A binder for this B30.2/SPRY domain-containing protein from Otophysi faces a mixed chemical problem: the site combines exposed aromatic rings, small polar serines and charged side chains, many of them on loops. Covering the greasy parts must not leave the polar ones without partners.

The target sequence is: MINLSITTPIQGMWRLYKESISSLISHLSEENRKVTHVRENQLYPDHPDRFNVCRQVLCRESVCGRCYWEIEWSGYVCISVSYTSISRKGRDVECEFGRNDQSWSLFCSSSGYSFRHNNKHTILSVKPISSSRRIGVFVDHSAGTLSFYSVSDTMSLIHTVQTAFTQPLYPGFAVYYGSSVKLC

The starting design, a 70-residue minibinder, is: ENPDDPDASGDYLKAKAELREYLEDDIAETKNPKFKAKYEAILEKAKKARSEIRVLLDMDEYLKVARADQ

The two are predicted to dock like this:
Amino acid sequence: MINLSITTPIQGMWRLYKESISSLISHLSEENRKVTHVRENQLYPDHPDRFNVCRQVLCRESVCGRCYWEIEWSGYVCISVSYTSISRKGRDVECEFGRNDQSWSLFCSSSGYSFRHNNKHTILSVKPISSSRRIGVFVDHSAGTLSFYSVSDTMSLIHTVQTAFTQPLYPGFAVYYGSSVKLC
Amino acid sequence: ENPDDPDASGDYLKAKAELREYLEDDIAETKNPKFKAKYEAILEKAKKARSEIRVLLDMDEYLKVARADQ
Repeated sequence: MINLSITTPIQGMWRLYKESISSLISHLSEENRKVTHVRENQLYPDHPDRFNVCRQVLCRESVCGRCYWEIEWSGYVCISVSYTSISRKGRDVECEFGRNDQSWSLFCSSSGYSFRHNNKHTILSVKPISSSRRIGVFVDHSAGTLSFYSVSDTMSLIHTVQTAFTQPLYPGFAVYYGSSVKLC
Repeated sequence: ENPDDPDASGDYLKAKAELREYLEDDIAETKNPKFKAKYEAILEKAKKARSEIRVLLDMDEYLKVARADQ
């Protein structure tokens, strides 16, 4: 029998990194566990780690080993993992989750999911469940596994990726008009 | 809010460019003329989008068509 262990972040330890959040219509609340779209740009101080044009935020804590966490989402969002080496400034593909070799991103809407890595997108066949807005994310860093699940009273695999991970991964998020993400 | 009212901020431009890229890729790649025509119709609407709400509605339409093309 093979013993498998999965590290789940202790509730309350995962925080959005407020120095990384874009000031563009993104607001942190609930002790930096929730990001929402708001109507007005925020007045966050400039910071070298801040995304200045890409409306994105990273978590403060990395995920290493075998880790599973859940995200509650609403509207139109990206649920991603990224190396911290991702570019923070400018408008080019080097900053956007899933558009570079530093990041992997799941776009979520009520109409469907798409996965993006290295600027290549994949349309996913799983239909979103209208009564559930919860995504589970699994990483096995040493095995190079990243998986996304739709979570309700059951779990359904949305997509899985096999690749080599060469740096610690950090959860990251983007929110669009009328949208929100919360770390569970 | 009315999806056809323009956004003054230009915040929608990144999402608009992304959607156009997806549509152009699928127009080039699909082997089915029925789906190609659907992507082309969405692309013509998407080129005219001036708000994030409109871009997201066009993205929804695209996702439905692309999933059916799987």

Every verdict on binding here, like every structure, comes from computation rather than measurement. Each mutant is made from the running best and compared with it, and all replacements are in the binder.

Q: K14, in helix 1, forms a salt bridge with target E96 and rests against target R91, hydrogen bonding to its backbone. How does K14->R affect the favourability of binding?

A: Predicted favourability goes up, and the mutant becomes the running best. R14 keeps the salt bridge and loses the hydrogen bond, but lies against target V53, R91 and E96. Binder Q70 also gains a hydrogen bond to the backbone of target I123. Arginine's broader charged group probably covers more surface while preserving the charge pairing.

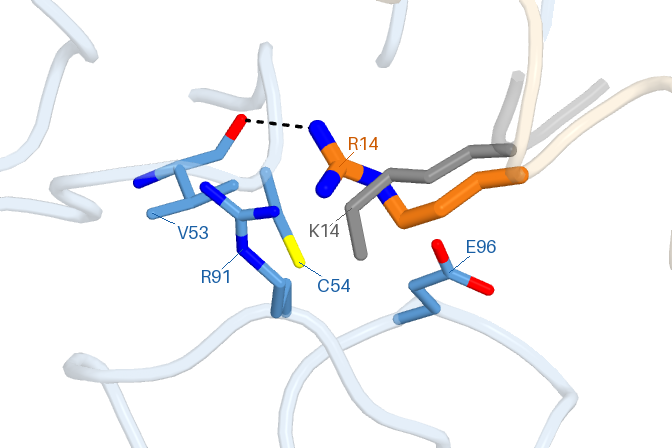
K14->R, with the old side chain gray, the new one orange, and target V53, C54, R91 and E96 blue. Dashes in these pictures mark polar contacts in a single prediction; only those that persist from model to model count as bonds in the text.

Q: Y62, in helix 3, hydrogen bonds to target H121 and leans on target I123. What consequence does Y62->V have for binding?

A: Predicted binding becomes much weaker, and the mutant is dropped. No reliable complex emerges. Valine lacks both the reach and the hydroxyl of tyrosine, so it probably cannot make either contact.

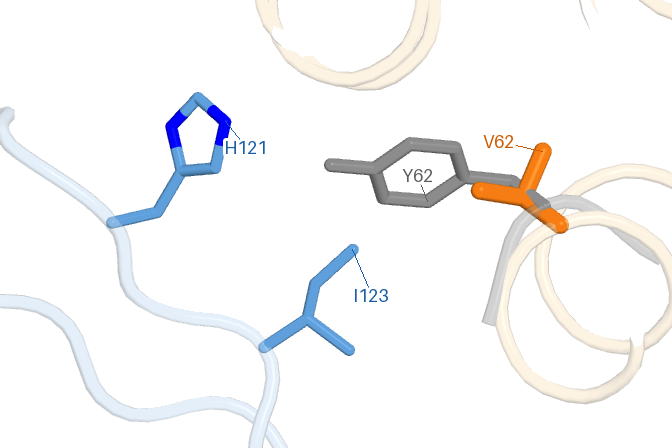
Y62->V beside target H121 and I123.

Q: Loop residue E1 pairs with target R39 and hydrogen bonds to target Y177, while loop residue D11 grazes target I25 and R55. In helix 3, E52 pairs with target R55 and contacts target Y176 and Y177, and D60 hydrogen bonds to target Y76, S109 and S111. Is E1->D + D11->E + E52->L + D60->N a gain-of-binding mutant?

A: No, it is predicted to lose binding heavily and is discarded. D1 has no lasting contact, L52 retains only target Y176, and N60 bonds to target S109, S110 and S111 but no longer to Y76. E11 pairs with target R55 but approaches the like charge of target E96. The binder shifts, losing further interactions at its E21, Y62 and A66. Disrupted polar pairing is a plausible cause, though no single replacement can be blamed.

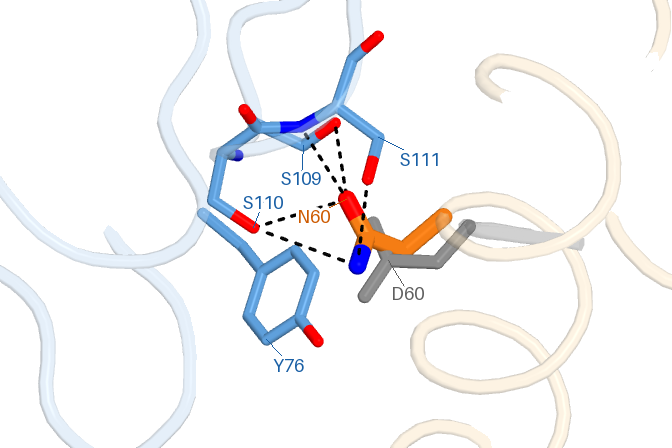
D60->N among target Y76, S109, S110 and S111.

Q: Y22, in helix 1, hydrogen bonds to target R116 and touches target H121, and E52 bridges to target R55. What does Y22->W + E52->L do to the favourability of binding?

A: It falls sharply in the prediction, so the running best stands. The binder cannot be placed with confidence. Leucine cannot form a salt bridge and tryptophan is bulkier than tyrosine, so either could contribute.

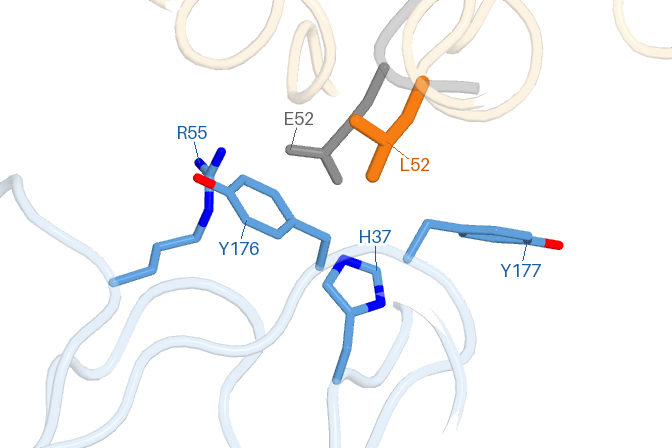
E52->L with target H37, R55, Y176 and Y177.

Q: Besides its salt bridge, E52 hydrogen bonds to the backbone of target Y177, a residue that binder I53 also touches. What follows for binding from E52->R + I53->V?

A: Modelled binding becomes far weaker, with no dependable arrangement, and neither replacement is kept. Arginine would put a positive charge near target R55, a likely source of repulsion, although valine's share is not isolated.

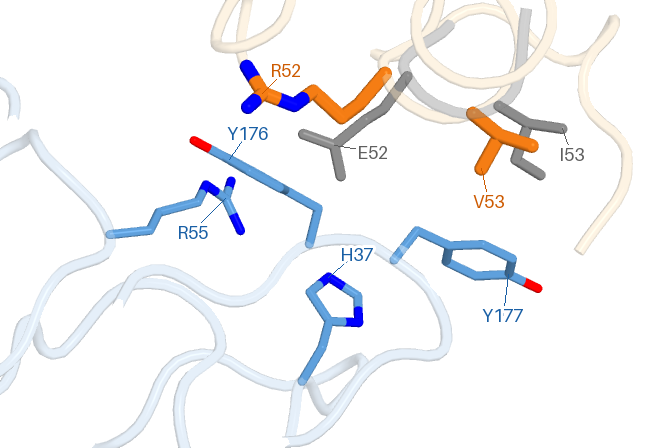
E52->R + I53->V near target H37, R55, Y176 and Y177.

Q: T30 sits in a loop and makes no lasting contact with the target. Should T30->N be considered a gain of binding?

A: No, a large loss is predicted, and the mutant is set aside. Its placement is uncertain, and the contacts do not explain the result.

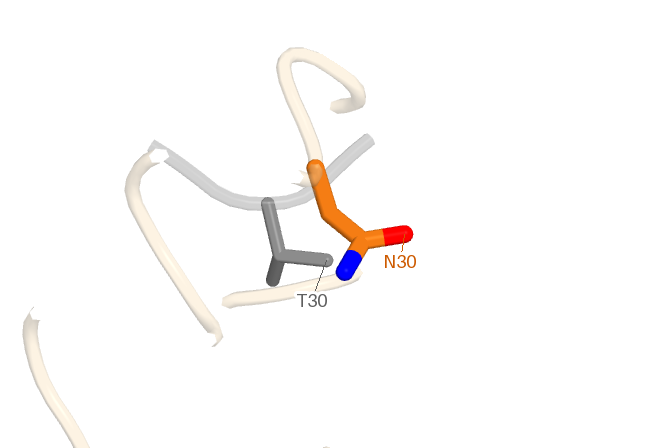
T30->N laid onto the earlier design's pose, with no target residue close enough to draw.

Q: With Y22 contacting target R116 and H121, and E52 contacting target R55, Y176 and Y177, how is favourability affected by Y22->Q + E52->I?

A: Computed favourability drops steeply, and the running best is retained. No trustworthy complex is found. Removing an aromatic ring and an acid together may loosen both helices from the target.

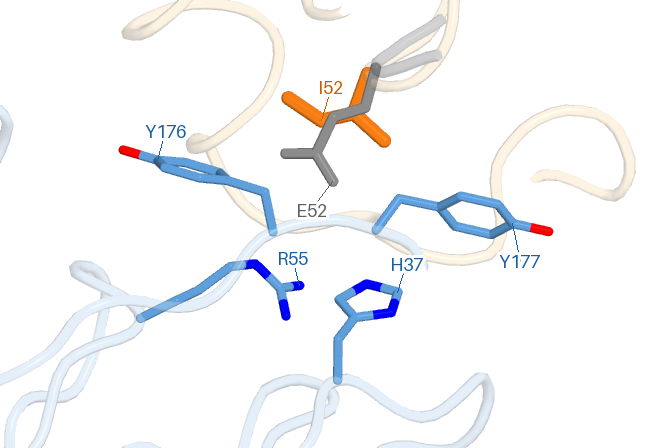
E52->I alongside target H37, R55, Y176 and Y177.

Q: In the binder's opening loop, P6 has no persistent target contact and D11 only brushes target I25 and R55. What consequence does P6->V + D11->Y have?

A: Predicted binding becomes stronger, and both replacements join R14 in the running best. V6 stays out of the interface, whereas Y11 settles against target L24 and I25 and hydrogen bonds to target N41. Binder R14 now also lies near the like charge of target R99. A ring for the greasy patch and a hydroxyl for its polar neighbour could explain the gain, but Y11 is not tested alone.

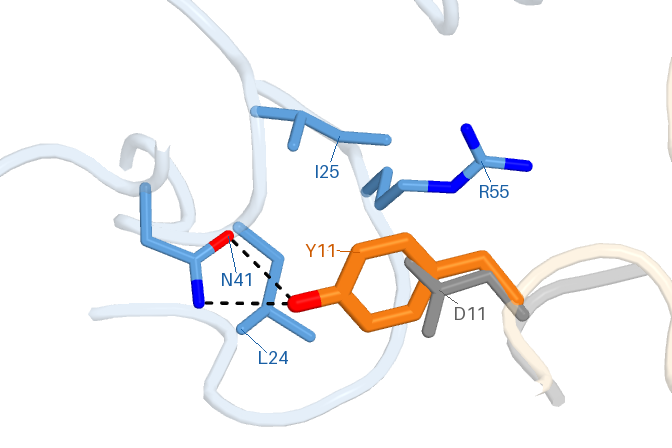
D11->Y with target L24, I25, N41 and R55.

Q: I53, in helix 3, rests on target Y177. Does I53->K count as a gain of binding?

A: No, it is predicted to be about neutral and is not adopted. K53 still touches target Y177, so the hydrocarbon stretch of lysine probably stands in for isoleucine.

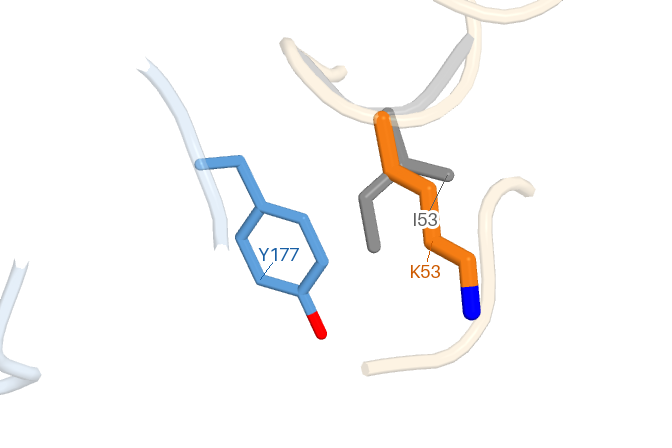
I53->K beside target Y177.

Q: E29, in helix 1, has no regular partner on the target. How does favourability respond to E29->Q?

A: It is essentially unaffected in the prediction, and E29 stays. Q29 finds no partner either, suggesting that this charge matters little to the interface.

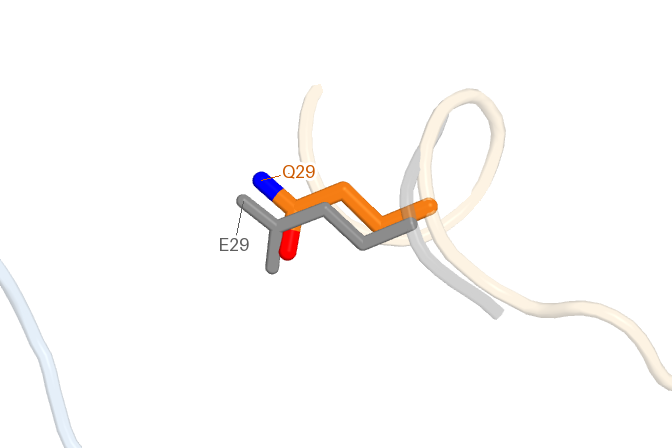
E29->Q, with no target residue within drawing distance.

Q: In helix 1, A15 skims target Y176 and Y22 touches target H121. In helix 3, L56 lies against target Y76 and Y176, and L63 against target F107 and G112. What happens to binding with A15->F + Y22->M + L56->K + L63->A?

A: It is expected to become much weaker, and the mutant is dropped. There is no credible bound structure to inspect. Charging one leucine position and shrinking the other plausibly spoils the hydrophobic contact, but the four effects cannot be separated.

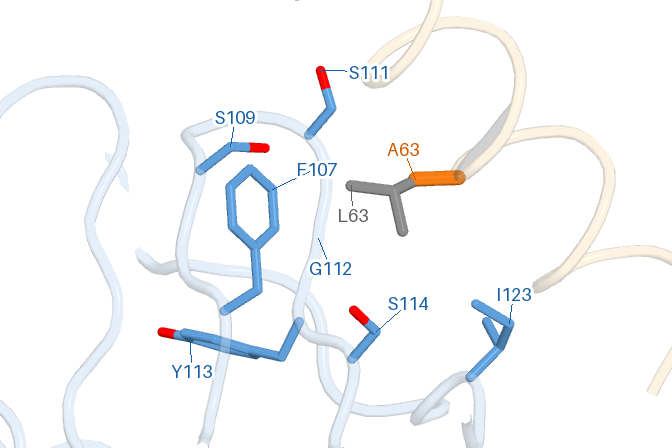
L63->A laid onto the earlier design's pose, near target residues including F107, G112 and I123.

Q: Loop residue G10 has no sustained target contact, and I53 touches target Y177. Is G10->D + I53->K a gain-of-binding mutant?

A: No, computed binding is roughly neutral, and the running best stands. D10 finds no partner and K53 stays on target Y177. Binder L56 gains contact with that tyrosine while binder E1 loses its salt bridge to target R39, changes that may be minor or may cancel.

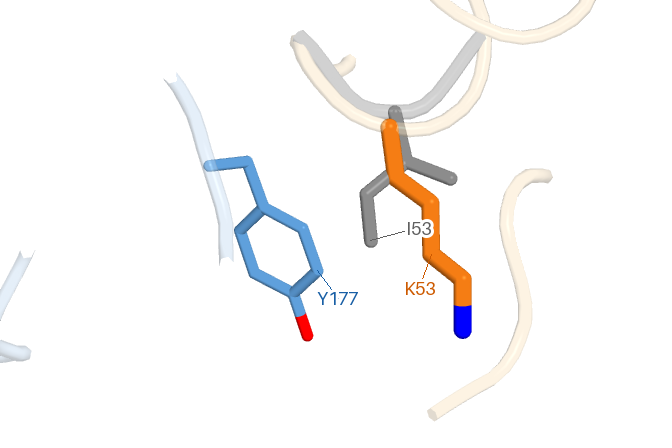
I53->K next to target Y177.

Q: D26, in helix 1, grazes target H121. In helix 3, I53 touches target Y177, K64 touches target S111, and R67 bonds to that serine's backbone while lying along target S125 and K127. How does D26->V + I53->Y + K64->L + R67->V affect favourability?

A: Predicted favourability goes down greatly, and nothing is carried forward. The binder's position is unresolved. Hydrophobic side chains at 64 and 67 may suit this polar target loop poorly, though the other replacements could also contribute.

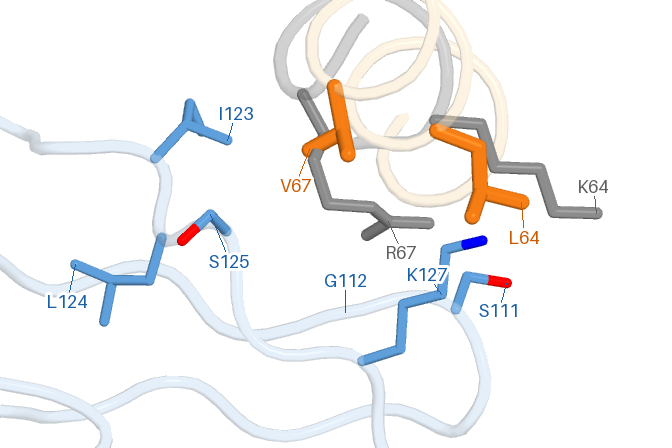
K64->L + R67->V laid onto the earlier design's pose, near target residues including S111, S125 and K127.

Q: L57, in helix 3, makes only glancing contact with target Y76. What consequence does L57->F have for binding?

A: Practically none is predicted, so L57 remains. F57 is just as marginal a neighbour to target Y76, so its ring apparently adds little buried surface.

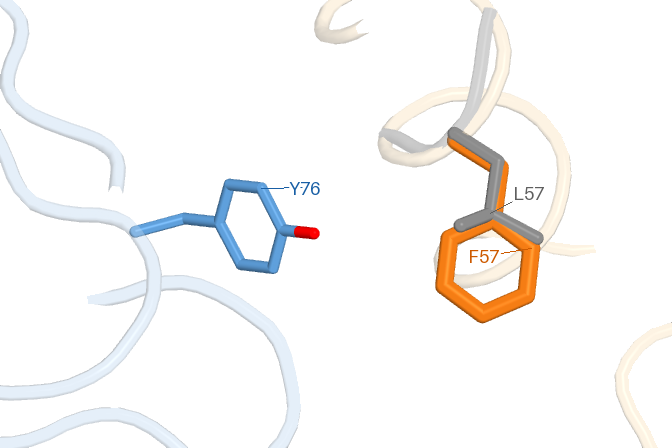
L57->F near target Y76.

Q: L13 in helix 1 and A37 in helix 2 lack lasting target contacts, A15 brushes target Y176, and I53 rests on target Y177. Should L13->K + A15->P + A37->K + I53->K be considered a gain of binding?

A: Yes, it is predicted to gain binding, and all four replacements enter the running best. P15 sits against target Y176, K53 keeps target Y177, and binder L56 now reaches Y177 too. K13 and K37 remain outside the interface. A closer fit around the two tyrosines may be the reason. K53 alone is about neutral, which points to the other replacements or their combination without singling out proline.

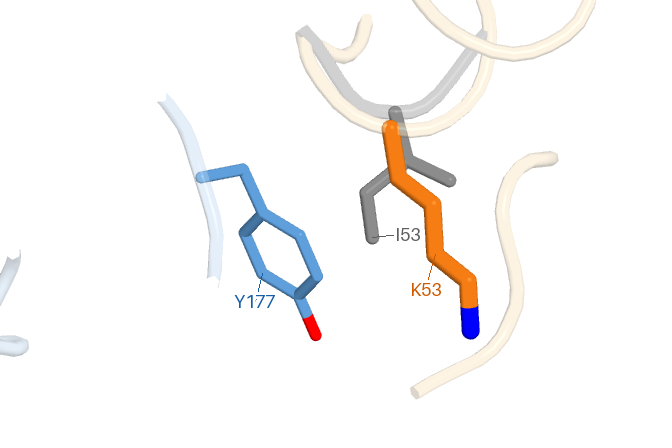
I53->K with target Y177.

Q: Loop residue V6 holds no steady contact with the target. What does V6->E do to the favourability of binding?

A: Modelled favourability hardly moves, and V6 is kept. E6 also stays unengaged, which probably explains why either a greasy or a charged side chain is tolerated.

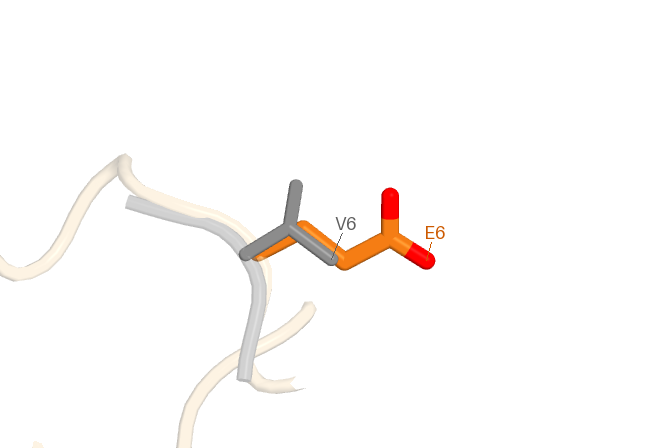
V6->E, with no target residue near enough to show.

Q: V6 lies outside the interface, and D26 just reaches target H121. What consequence does V6->E + D26->N have?

A: Predicted binding is about unchanged, and the running best stays. E6 has no partner and N26 still only skims target H121, so both positions seem peripheral.

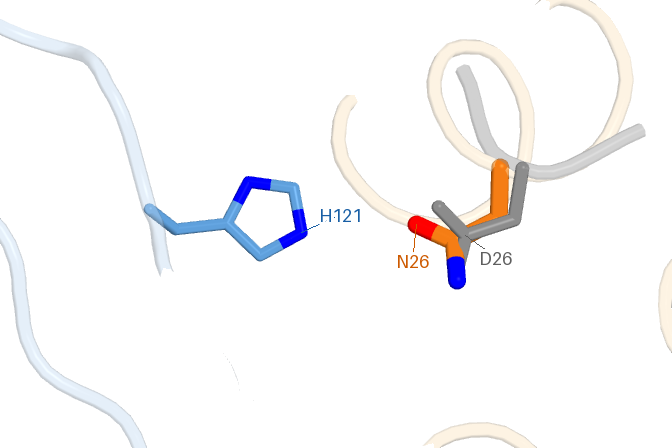
D26->N near target H121.

Q: K53 touches target Y177, while R67 bonds to the backbone of target S111 and contacts target S125 and K127. Is K53->F + R67->Y a gain-of-binding mutant?

A: No, the predicted loss is large, and the mutant is discarded. F53 keeps target Y177. Y67 still contacts target S125 and K127, but its hydrogen bond moves to the backbone of S125, and binder R14 loses a salt bridge with target D92. The altered polar links may be responsible, though neither replacement is tested alone.

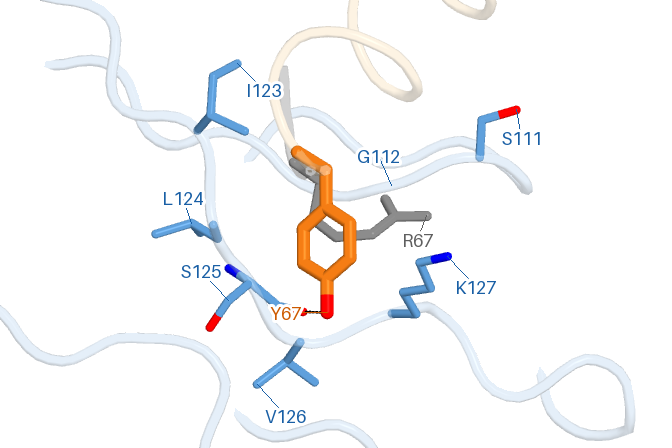
R67->Y among target residues including S111, S125 and K127.

The overall best design carries P6->V + D11->Y + L13->K + K14->R + A15->P + A37->K + I53->K and is predicted to bind far better than the start, with a confidently modelled interface.

Its sequence is: ENPDDVDASGYYKRPKAELREYLEDDIAETKNPKFKKKYEAILEKAKKARSEKRVLLDMDEYLKVARADQ

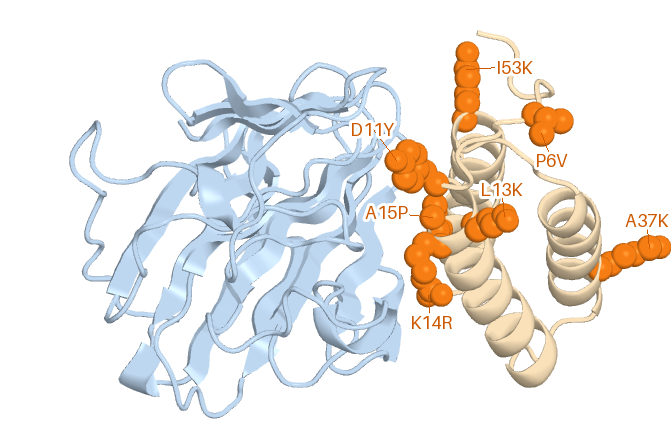
The whole final complex, with the target pale blue, the binder pale orange and the side chains that differ from the start as orange spheres.

The predictions favour a binder whose helix 3 combines hydrophobic cover with precise polar contacts. Binder L56, M59 and L63 cover target Y76, F107, Y176 and Y177. An acid at 52 pairs with target R55, and another at 60 bonds to target Y76, S109 and S111. Tyrosine at 62 reaches target H121 and I123, arginine at 67 holds the backbone of target S111, and either isoleucine or lysine serves at 53.

Earlier in the chain, they favour arginine at 14 for target D92 and E96, and the best design keeps acids at 18 and 21 for target R116 and R99 and tyrosine at 22 for target H121. Tyrosine at 11, against target L24 and I25, and proline at 15, against target Y176, are favoured as parts of combinations.

The clearest things to avoid are Y62->V and, despite its lack of target contact, T30->N. Every mutant that replaces binder Y22, E52, L56, D60, L63 or R67 is also predicted to bind far worse, always alongside other replacements, so keeping those side chains is the cautious reading.